Biochemist: The target is the PTS glucose transporter subunit IIA from Paenibacillus psychroresistens: MGMKQTIAIASPLSGEVIRLEQVPDQAFALKHMGDGVAIIPTNGRLLAPFDGIVLHLVSTKHAIIIQHASGLQLLVHFGLNTVGLQGDGFIAHVANGDQVSAGQLMMEIDLEYIQSLGYSTWTPIVVANEDYRVEIDSDYKTVLAGDSGMMNVVLPV

The starting nanobody, numbered sequentially along its chain, is: QVQLVESGGRLVQTGGSLRLSCAASGDISSIAAMGWFRQAPGKEREFVAAIRLRSGRTYYADSVAGRFTISRDNAKNTVALQMNSLKPEDTAIYYCAASPFPNAIFLEPYWGQGTQVTVSS

The predicted pose of the binder on its target:
Amino acid sequence: MGMKQTIAIASPLSGEVIRLEQVPDQAFALKHMGDGVAIIPTNGRLLAPFDGIVLHLVSTKHAIIIQHASGLQLLVHFGLNTVGLQGDGFIAHVANGDQVSAGQLMMEIDLEYIQSLGYSTWTPIVVANEDYRVEIDSDYKTVLAGDSGMMNVVLPV
Amino acid sequence: QVQLVESGGRLVQTGGSLRLSCAASGDISSIAAMGWFRQAPGKEREFVAAIRLRSGRTYYADSVAGRFTISRDNAKNTVALQMNSLKPEDTAIYYCAASPFPNAIFLEPYWGQGTQVTVSS
Repeated sequence: MGMKQTIAIASPLSGEVIRLEQVPDQAFALKHMGDGVAIIPTNGRLLAPFDGIVLHLVSTKHAIIIQHASGLQLLVHFGLNTVGLQGDGFIAHVANGDQVSAGQLMMEIDLEYIQSLGYSTWTPIVVANEDYRVEIDSDYKTVLAGDSGMMNVVLPV
Repeated sequence: QVQLVESGGRLVQTGGSLRLSCAASGDISSIAAMGWFRQAPGKEREFVAAIRLRSGRTYYADSVAGRFTISRDNAKNTVALQMNSLKPEDTAIYYCAASPFPNAIFLEPYWGQGTQVTVSS
């Protein structure tokens, strides 16, 4: 009667959930950054996917790592090659070390502006823990920010 | 406040070999990954190789796989890049990178100053 631990990840963004392998960036598609999904976003309001702590909001604001109470670290990377924006197009409402509640607005991302500068808005969402061997379970469907069931992260007991 | 110092870059002939080294100092207890990037004139900085310091797991860009080997040095806080079968297109400034998060070396690493590798035809 071995039971695997499952951590439900609500969607941080509205959009279409796609397979990570579809992302045109080899670091993500080959899972060098971790396993997960990606979202093609329709809205730039980024909500906390669970209660947790902002472990690392990068200084250029193009990526954030949020830690769940279980220790799971979720990396949300806003767009592709978007470090090049140097923070332009991103508004942070949280800082490193902050506690967040599920559904709390964390970031505003100006999708139209970013696209106008030639950047992709496709947003990988991956488990960043080195020690975790995870199974990702997702229906790869269209979601609204805050929707349950974007993906489940299955951990061995 | 991590400081990274690369060494070993020089002029070599096509087909030759070269070993780069990178020493980390400062607040190094939190570093989880180290790696190498390179930048040729007029091009963007590109990933070369990375190693996870805890697990030893290595990753390589397709362009260098089978020719380059990243390893961590027994001297602690150092990594090396063994570069074999060098080609003129390997000419670049090679930058050491380090990150406190194992997967975040591609996000916001600490950078070294770089070491020039020139491969002559």

Structural biologist: Every structure here, and every rise, fall or tie in binding, is a computational estimate rather than a measurement.

Biochemist: Is the nanobody predicted to bind better with F to W at position 101, in CDR3?

Structural biologist: No, about the same. Both rings rest against the target's L55, H56 and I65. Tryptophan adds a hydrogen bond to H56, but the binder's R54 loses its salt bridge to the target's D131. The starting design remains our template, the best so far.

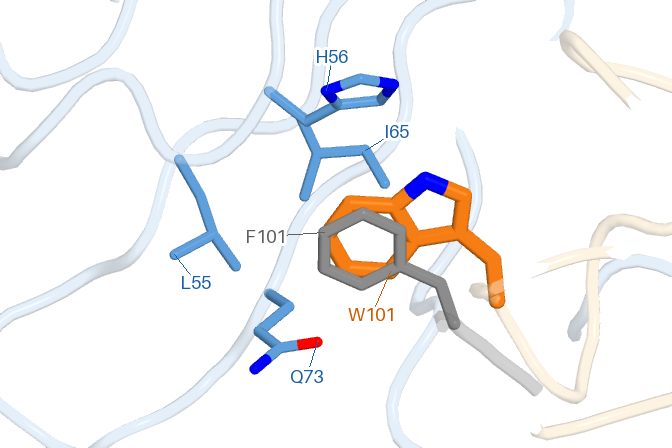
F to W at position 101, with the old side chain gray, the new one orange, and target residues L55, H56, I65 and Q73 blue. The close-ups each come from a single predicted structure, whose polar contacts are dashed; the description keeps to bonds found in a majority of the models.

Biochemist: If we substitute E to L at position 108, also in CDR3, do we lose predicted affinity?

Structural biologist: Yes, it falls. Glutamate touches the target's V58 and hydrogen-bonds to both side chain and backbone of S59. Leucine cannot form those bonds, a likely cause, though the variant cannot be docked reliably.

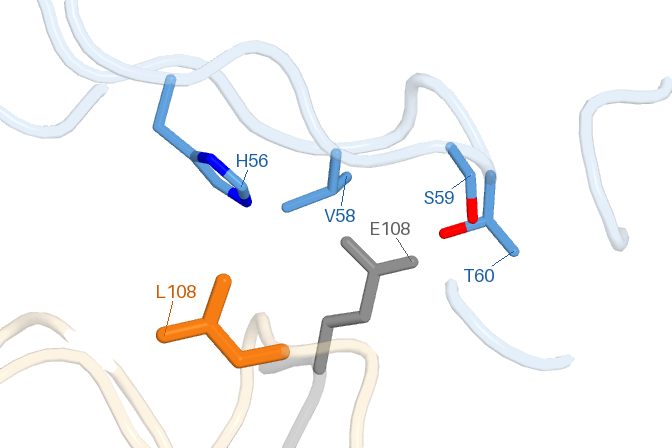
E to L at position 108, near target H56, V58 and S59.

Biochemist: Consider F to I at position 101 with P to A at 102. Does that raise, lower or preserve computed binding?

Structural biologist: It raises it. Isoleucine keeps the contacts with the target's L55, H56 and I65, while alanine gives up proline's contact with E130. The binder's E108 gains a hydrogen bond to H56, and its R57 no longer sits near the target's like-charged R133. Neither substitution can be credited alone; both enter the template.

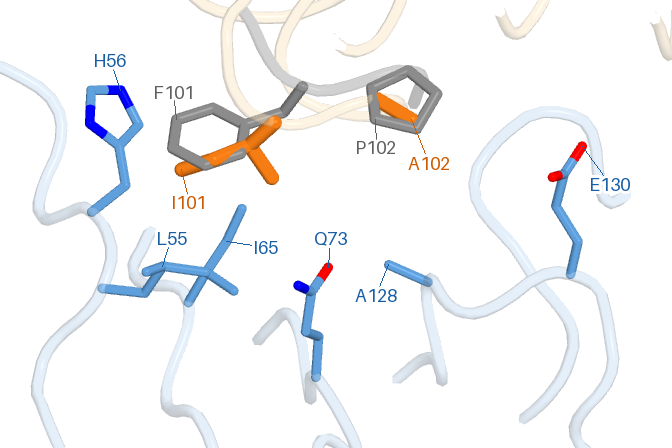
F to I at 101 and P to A at 102, near target L55, H56, I65 and E130.

Biochemist: I'm curious whether N to R at position 103, with E to A at 108, holds the target more firmly in the model.

Structural biologist: No, far less firmly. The binder gives up N103, which hydrogen-bonds to the backbone of the target's M33, and E108, which bonds to H56 and S59. Removing two polar anchors may explain it, but the new binding arrangement is uncertain.

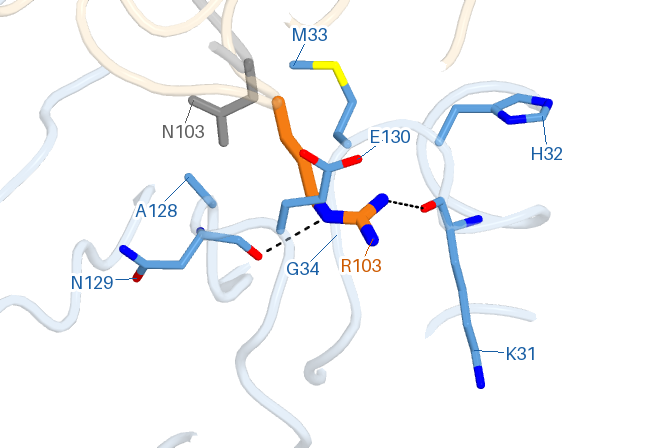
N to R at position 103, near target M33, G34 and A128.

Biochemist: Predicted gain, loss or no change from R to G at position 52, in CDR2?

Structural biologist: A loss. Arginine hydrogen-bonds to the backbone of the target's A128 and lies against E130. Glycine, lacking a side chain, only grazes E130, and the binder's L107 also leaves the target's M33. Arginine's reach probably matters.

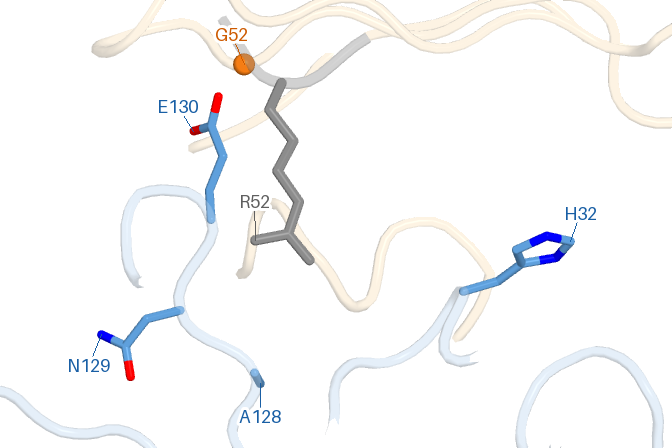
R to G at position 52, near target H32, A128 and E130.

Biochemist: Does I to L at position 101 improve modelled binding?

Structural biologist: No, it is about the same. Leucine retains the target's L55 and H56 but misses I65. This patch apparently accepts several hydrophobic shapes. The template keeps isoleucine.

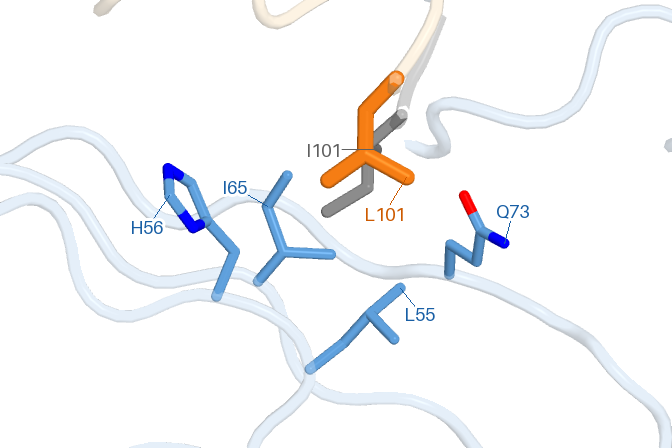
I to L at position 101, near target L55, H56 and I65.

Biochemist: Does P to R at position 100, in CDR3, cost predicted affinity?

Structural biologist: No, we gain a great deal. Neither residue touches the target consistently, so contacts offer no explanation. Replacing rigid proline might let the loop settle differently. R100 joins the template.

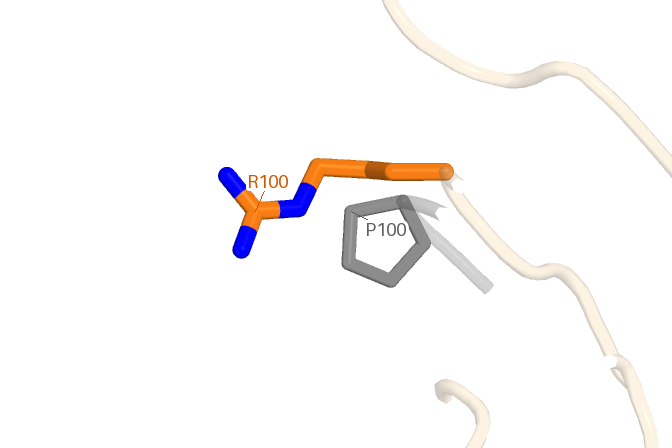
P to R at position 100, with no target residue close enough to draw.

Biochemist: Take R to Y at position 52 with L to P at 107, in CDR3. Is computed binding raised, lowered or preserved?

Structural biologist: Lowered sharply. In the template, R52 bonds to the backbone of the target's H32, and L107 nestles against V58, A63 and L75. Tyrosine drops the charge and proline may distort the loop, but without a trustworthy bound structure, either could be responsible.

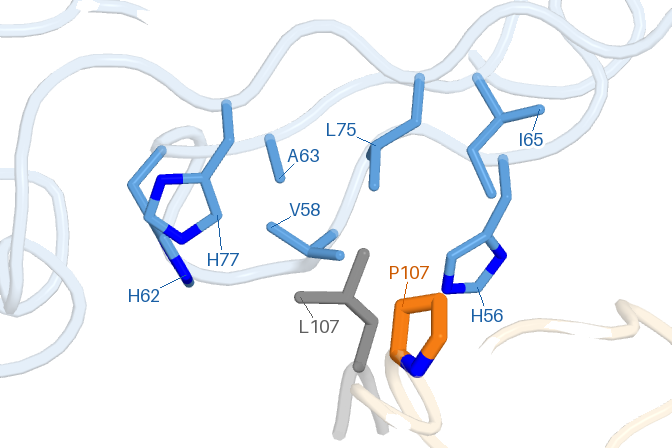
L to P at position 107, near target V58, A63 and L75.

Biochemist: Would I to Y at position 101, with E to L at 108, give a firmer predicted grip?

Structural biologist: No, a much weaker one. Tyrosine reaches the target's Q73 and hydrogen-bonds to H56. Leucine touches H56 and V58 but forfeits glutamate's bonds to H56 and S59. Since leucine there hurts on its own, I suspect it contributes; tyrosine's share is unknown.

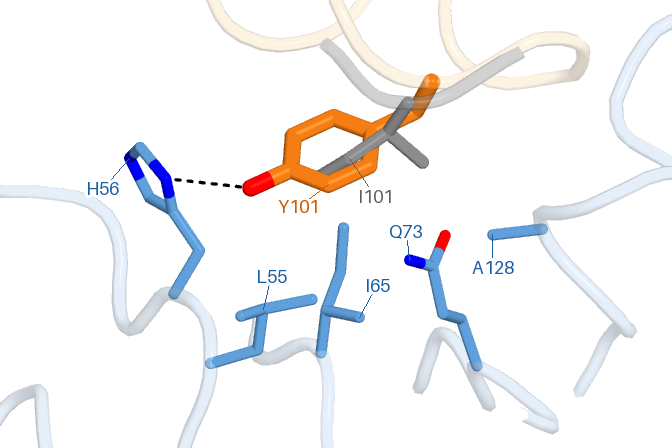
I to Y at position 101, near target L55, H56, I65 and Q73.

Biochemist: Gain, loss or no change in the model from N to L at position 103?

Structural biologist: A large loss. Asparagine now hydrogen-bonds to the backbone of the target's V127 and A128. Leucine is similar in size and contacts M33, L75 and A128, but those bonds vanish and the binder's I101 and A102 lose contacts. Hydrophobic packing seems a poor replacement here.

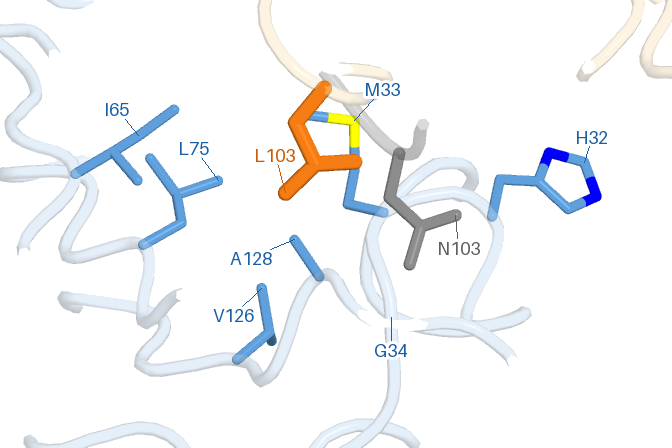
N to L at position 103, near target M33, L75 and A128.

Biochemist: Is binding expected to be better with R to S at position 54, in CDR2?

Structural biologist: No, far worse. Both residues merely brush the target's E130, so direct contacts don't account for it. Removing positive charge near the acidic E130 and D131 may matter, as may the contacts lost by the binder's I101 and A102.

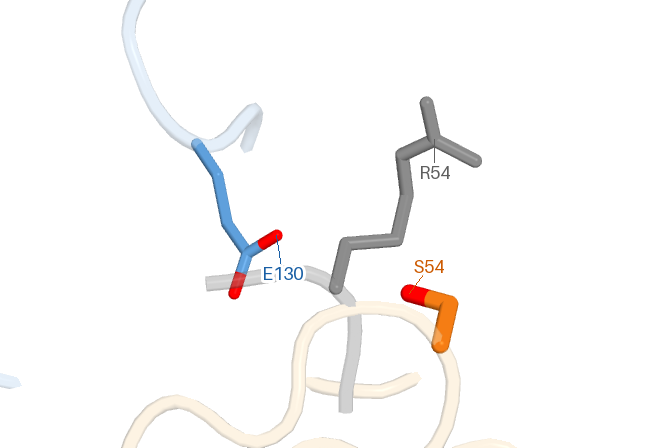
R to S at position 54, near target E130.

Biochemist: With Y to D at position 59, in CDR2, and L to S at 107, do we lose predicted affinity?

Structural biologist: Yes, heavily. Aspartate keeps tyrosine's contact with the target's H32 and adds a hydrogen bond, but small, polar serine abandons leucine's packing against V58, A63 and L75. The binder's R57 also loses a salt bridge to E130. The vacated hydrophobic patch is a plausible cause, though the substitutions aren't separated.

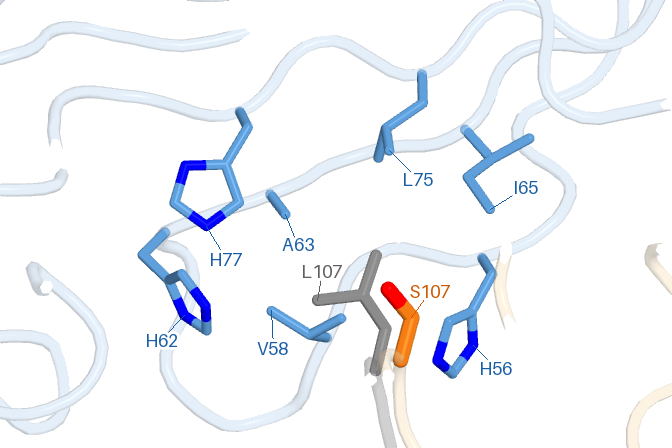
L to S at position 107, near target V58, A63 and L75.

Biochemist: Consider A to M at position 104, in CDR3. What happens to computed binding?

Structural biologist: It drops. Alanine hardly meets the target, whereas methionine presses against H56, V58 and I65. However, the binder's N103 loses its bond to the target's V127, and I101 and A102 lose contacts. The added bulk may displace its neighbors.

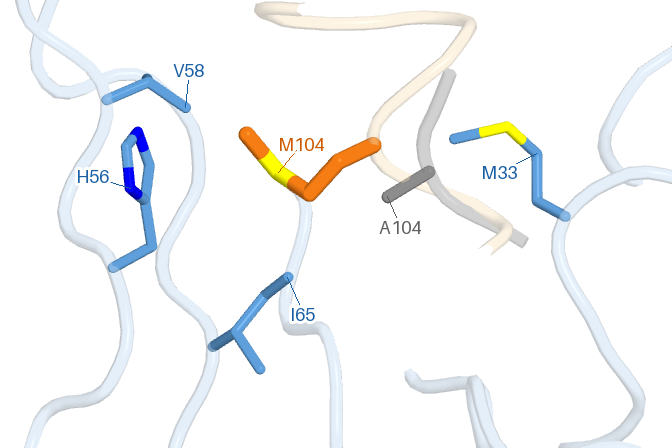
A to M at position 104, near target H56, V58 and I65.

Biochemist: I wonder whether F to Q at position 106, in CDR3, leaves the target more firmly bound in the prediction.

Structural biologist: Yes, more firmly. Both side chains lie against the target's M33, and the binder's R57 loses its salt bridge to E130, so the contacts leave the gain unexplained. A slimmer, polar residue may simply fit better. The template takes Q106.

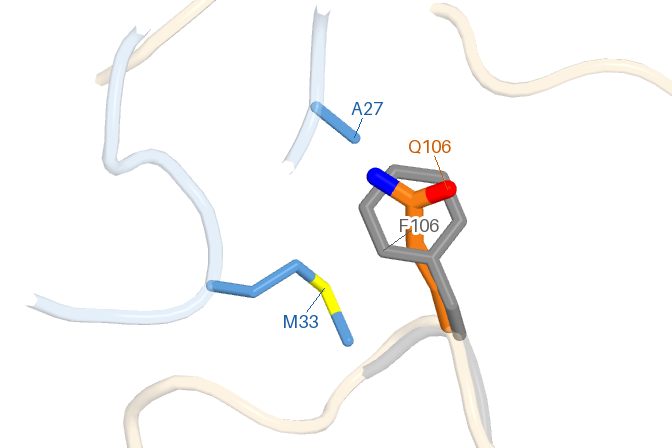
F to Q at position 106, near target A27 and M33.

Biochemist: Modelled gain, loss or no change from N to I at position 103?

Structural biologist: A steep loss. Isoleucine touches the target's M33, I65, L75 and A128, but asparagine's hydrogen bonds to V127 and A128 disappear. As with leucine, the site seems to need a polar group that satisfies the target's backbone.

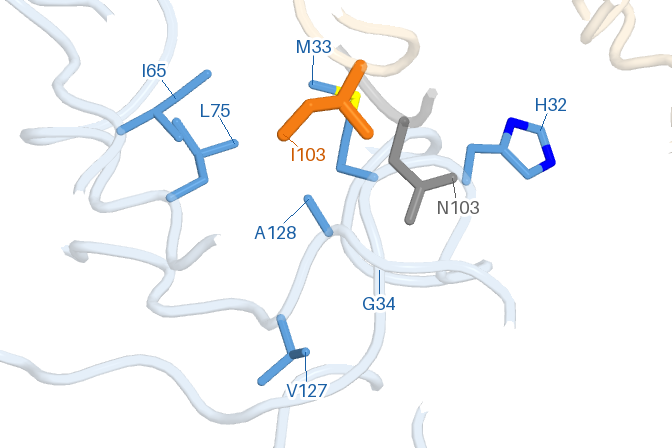
N to I at position 103, near target M33, L75, V127 and A128.

Biochemist: Is predicted binding better with A to P at position 102 and N to K at 103?

Structural biologist: No, much worse. Proline loses alanine's contact with the target's E130. Lysine bonds to the backbone of M33 and A128 but misses V127, while the binder's R52 and Y59 lose contacts with H32, and R54 its salt bridge to D131. Hydrogen bonding alone may not suffice without asparagine's geometry, though proline could share the blame.

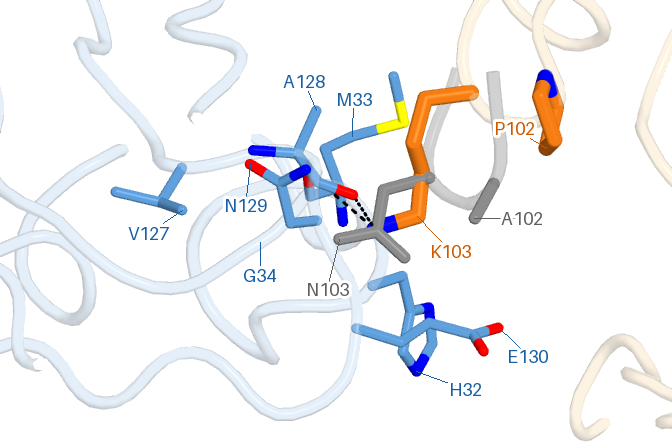
A to P at 102 and N to K at 103, near target M33, A128 and E130.

Biochemist: If we make Q to W at position 106, does computed affinity suffer?

Structural biologist: Yes, greatly. Tryptophan touches the target's H32 as well as M33, but the binder's R52 shifts its backbone bond from H32 to A128, and I101 and A102 lose contacts. With glutamine also beating phenylalanine, bulky rings seem to crowd this spot.

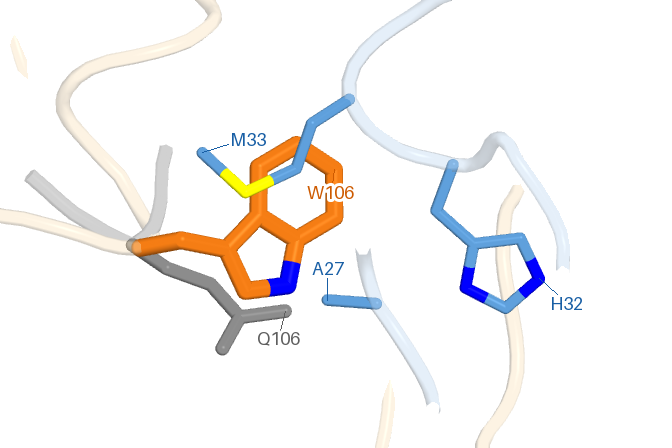
Q to W at position 106, near target A27, H32 and M33.

Biochemist: Which design comes out best overall?

Structural biologist: The one carrying R100, I101, A102 and Q106. It is predicted to bind far better than the starting nanobody, with a confidently modelled interface: QVQLVESGGRLVQTGGSLRLSCAASGDISSIAAMGWFRQAPGKEREFVAAIRLRSGRTYYADSVAGRFTISRDNAKNTVALQMNSLKPEDTAIYYCAASRIANAIQLEPYWGQGTQVTVSS

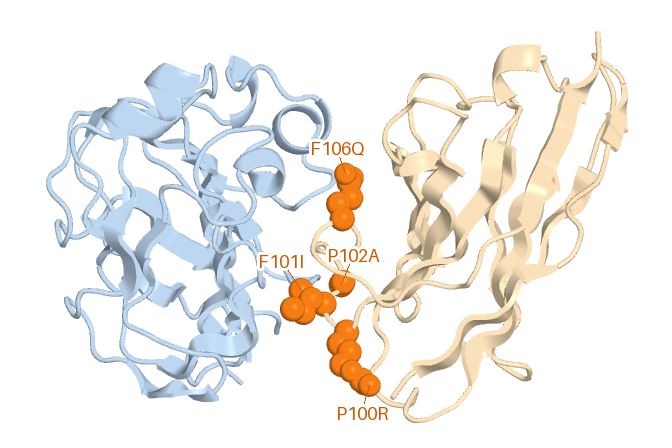
The final complex, with the target pale blue, the binder pale orange, and side chains that differ from the start as orange spheres.

Biochemist: So what does this target want from a binder?

Structural biologist: The predictions favor a CDR3 combining precise hydrogen bonds with hydrophobic packing. Asparagine at 103 engages the backbone of the target's V127 and A128, and glutamate at 108 engages H56 and S59. Position 101 accepts various hydrophobic residues against the target's L55 patch, while L107 covers M33, A63 and L75. Alanine at 104 and glutamine at 106 are preferred to bulkier residues, and arginine beats proline at 100 without steady contact.

In CDR2, they favor arginines at 52 and 54, facing the target's H32, E130 and D131, alongside the binder's S55 bonding to E130 and Y59 resting on H32. They argue against shortening those arginines, putting hydrophobic residues at 103 or 108, or enlarging 104 and 106. Proline or serine at 107 also looks risky, although each appears only alongside another substitution.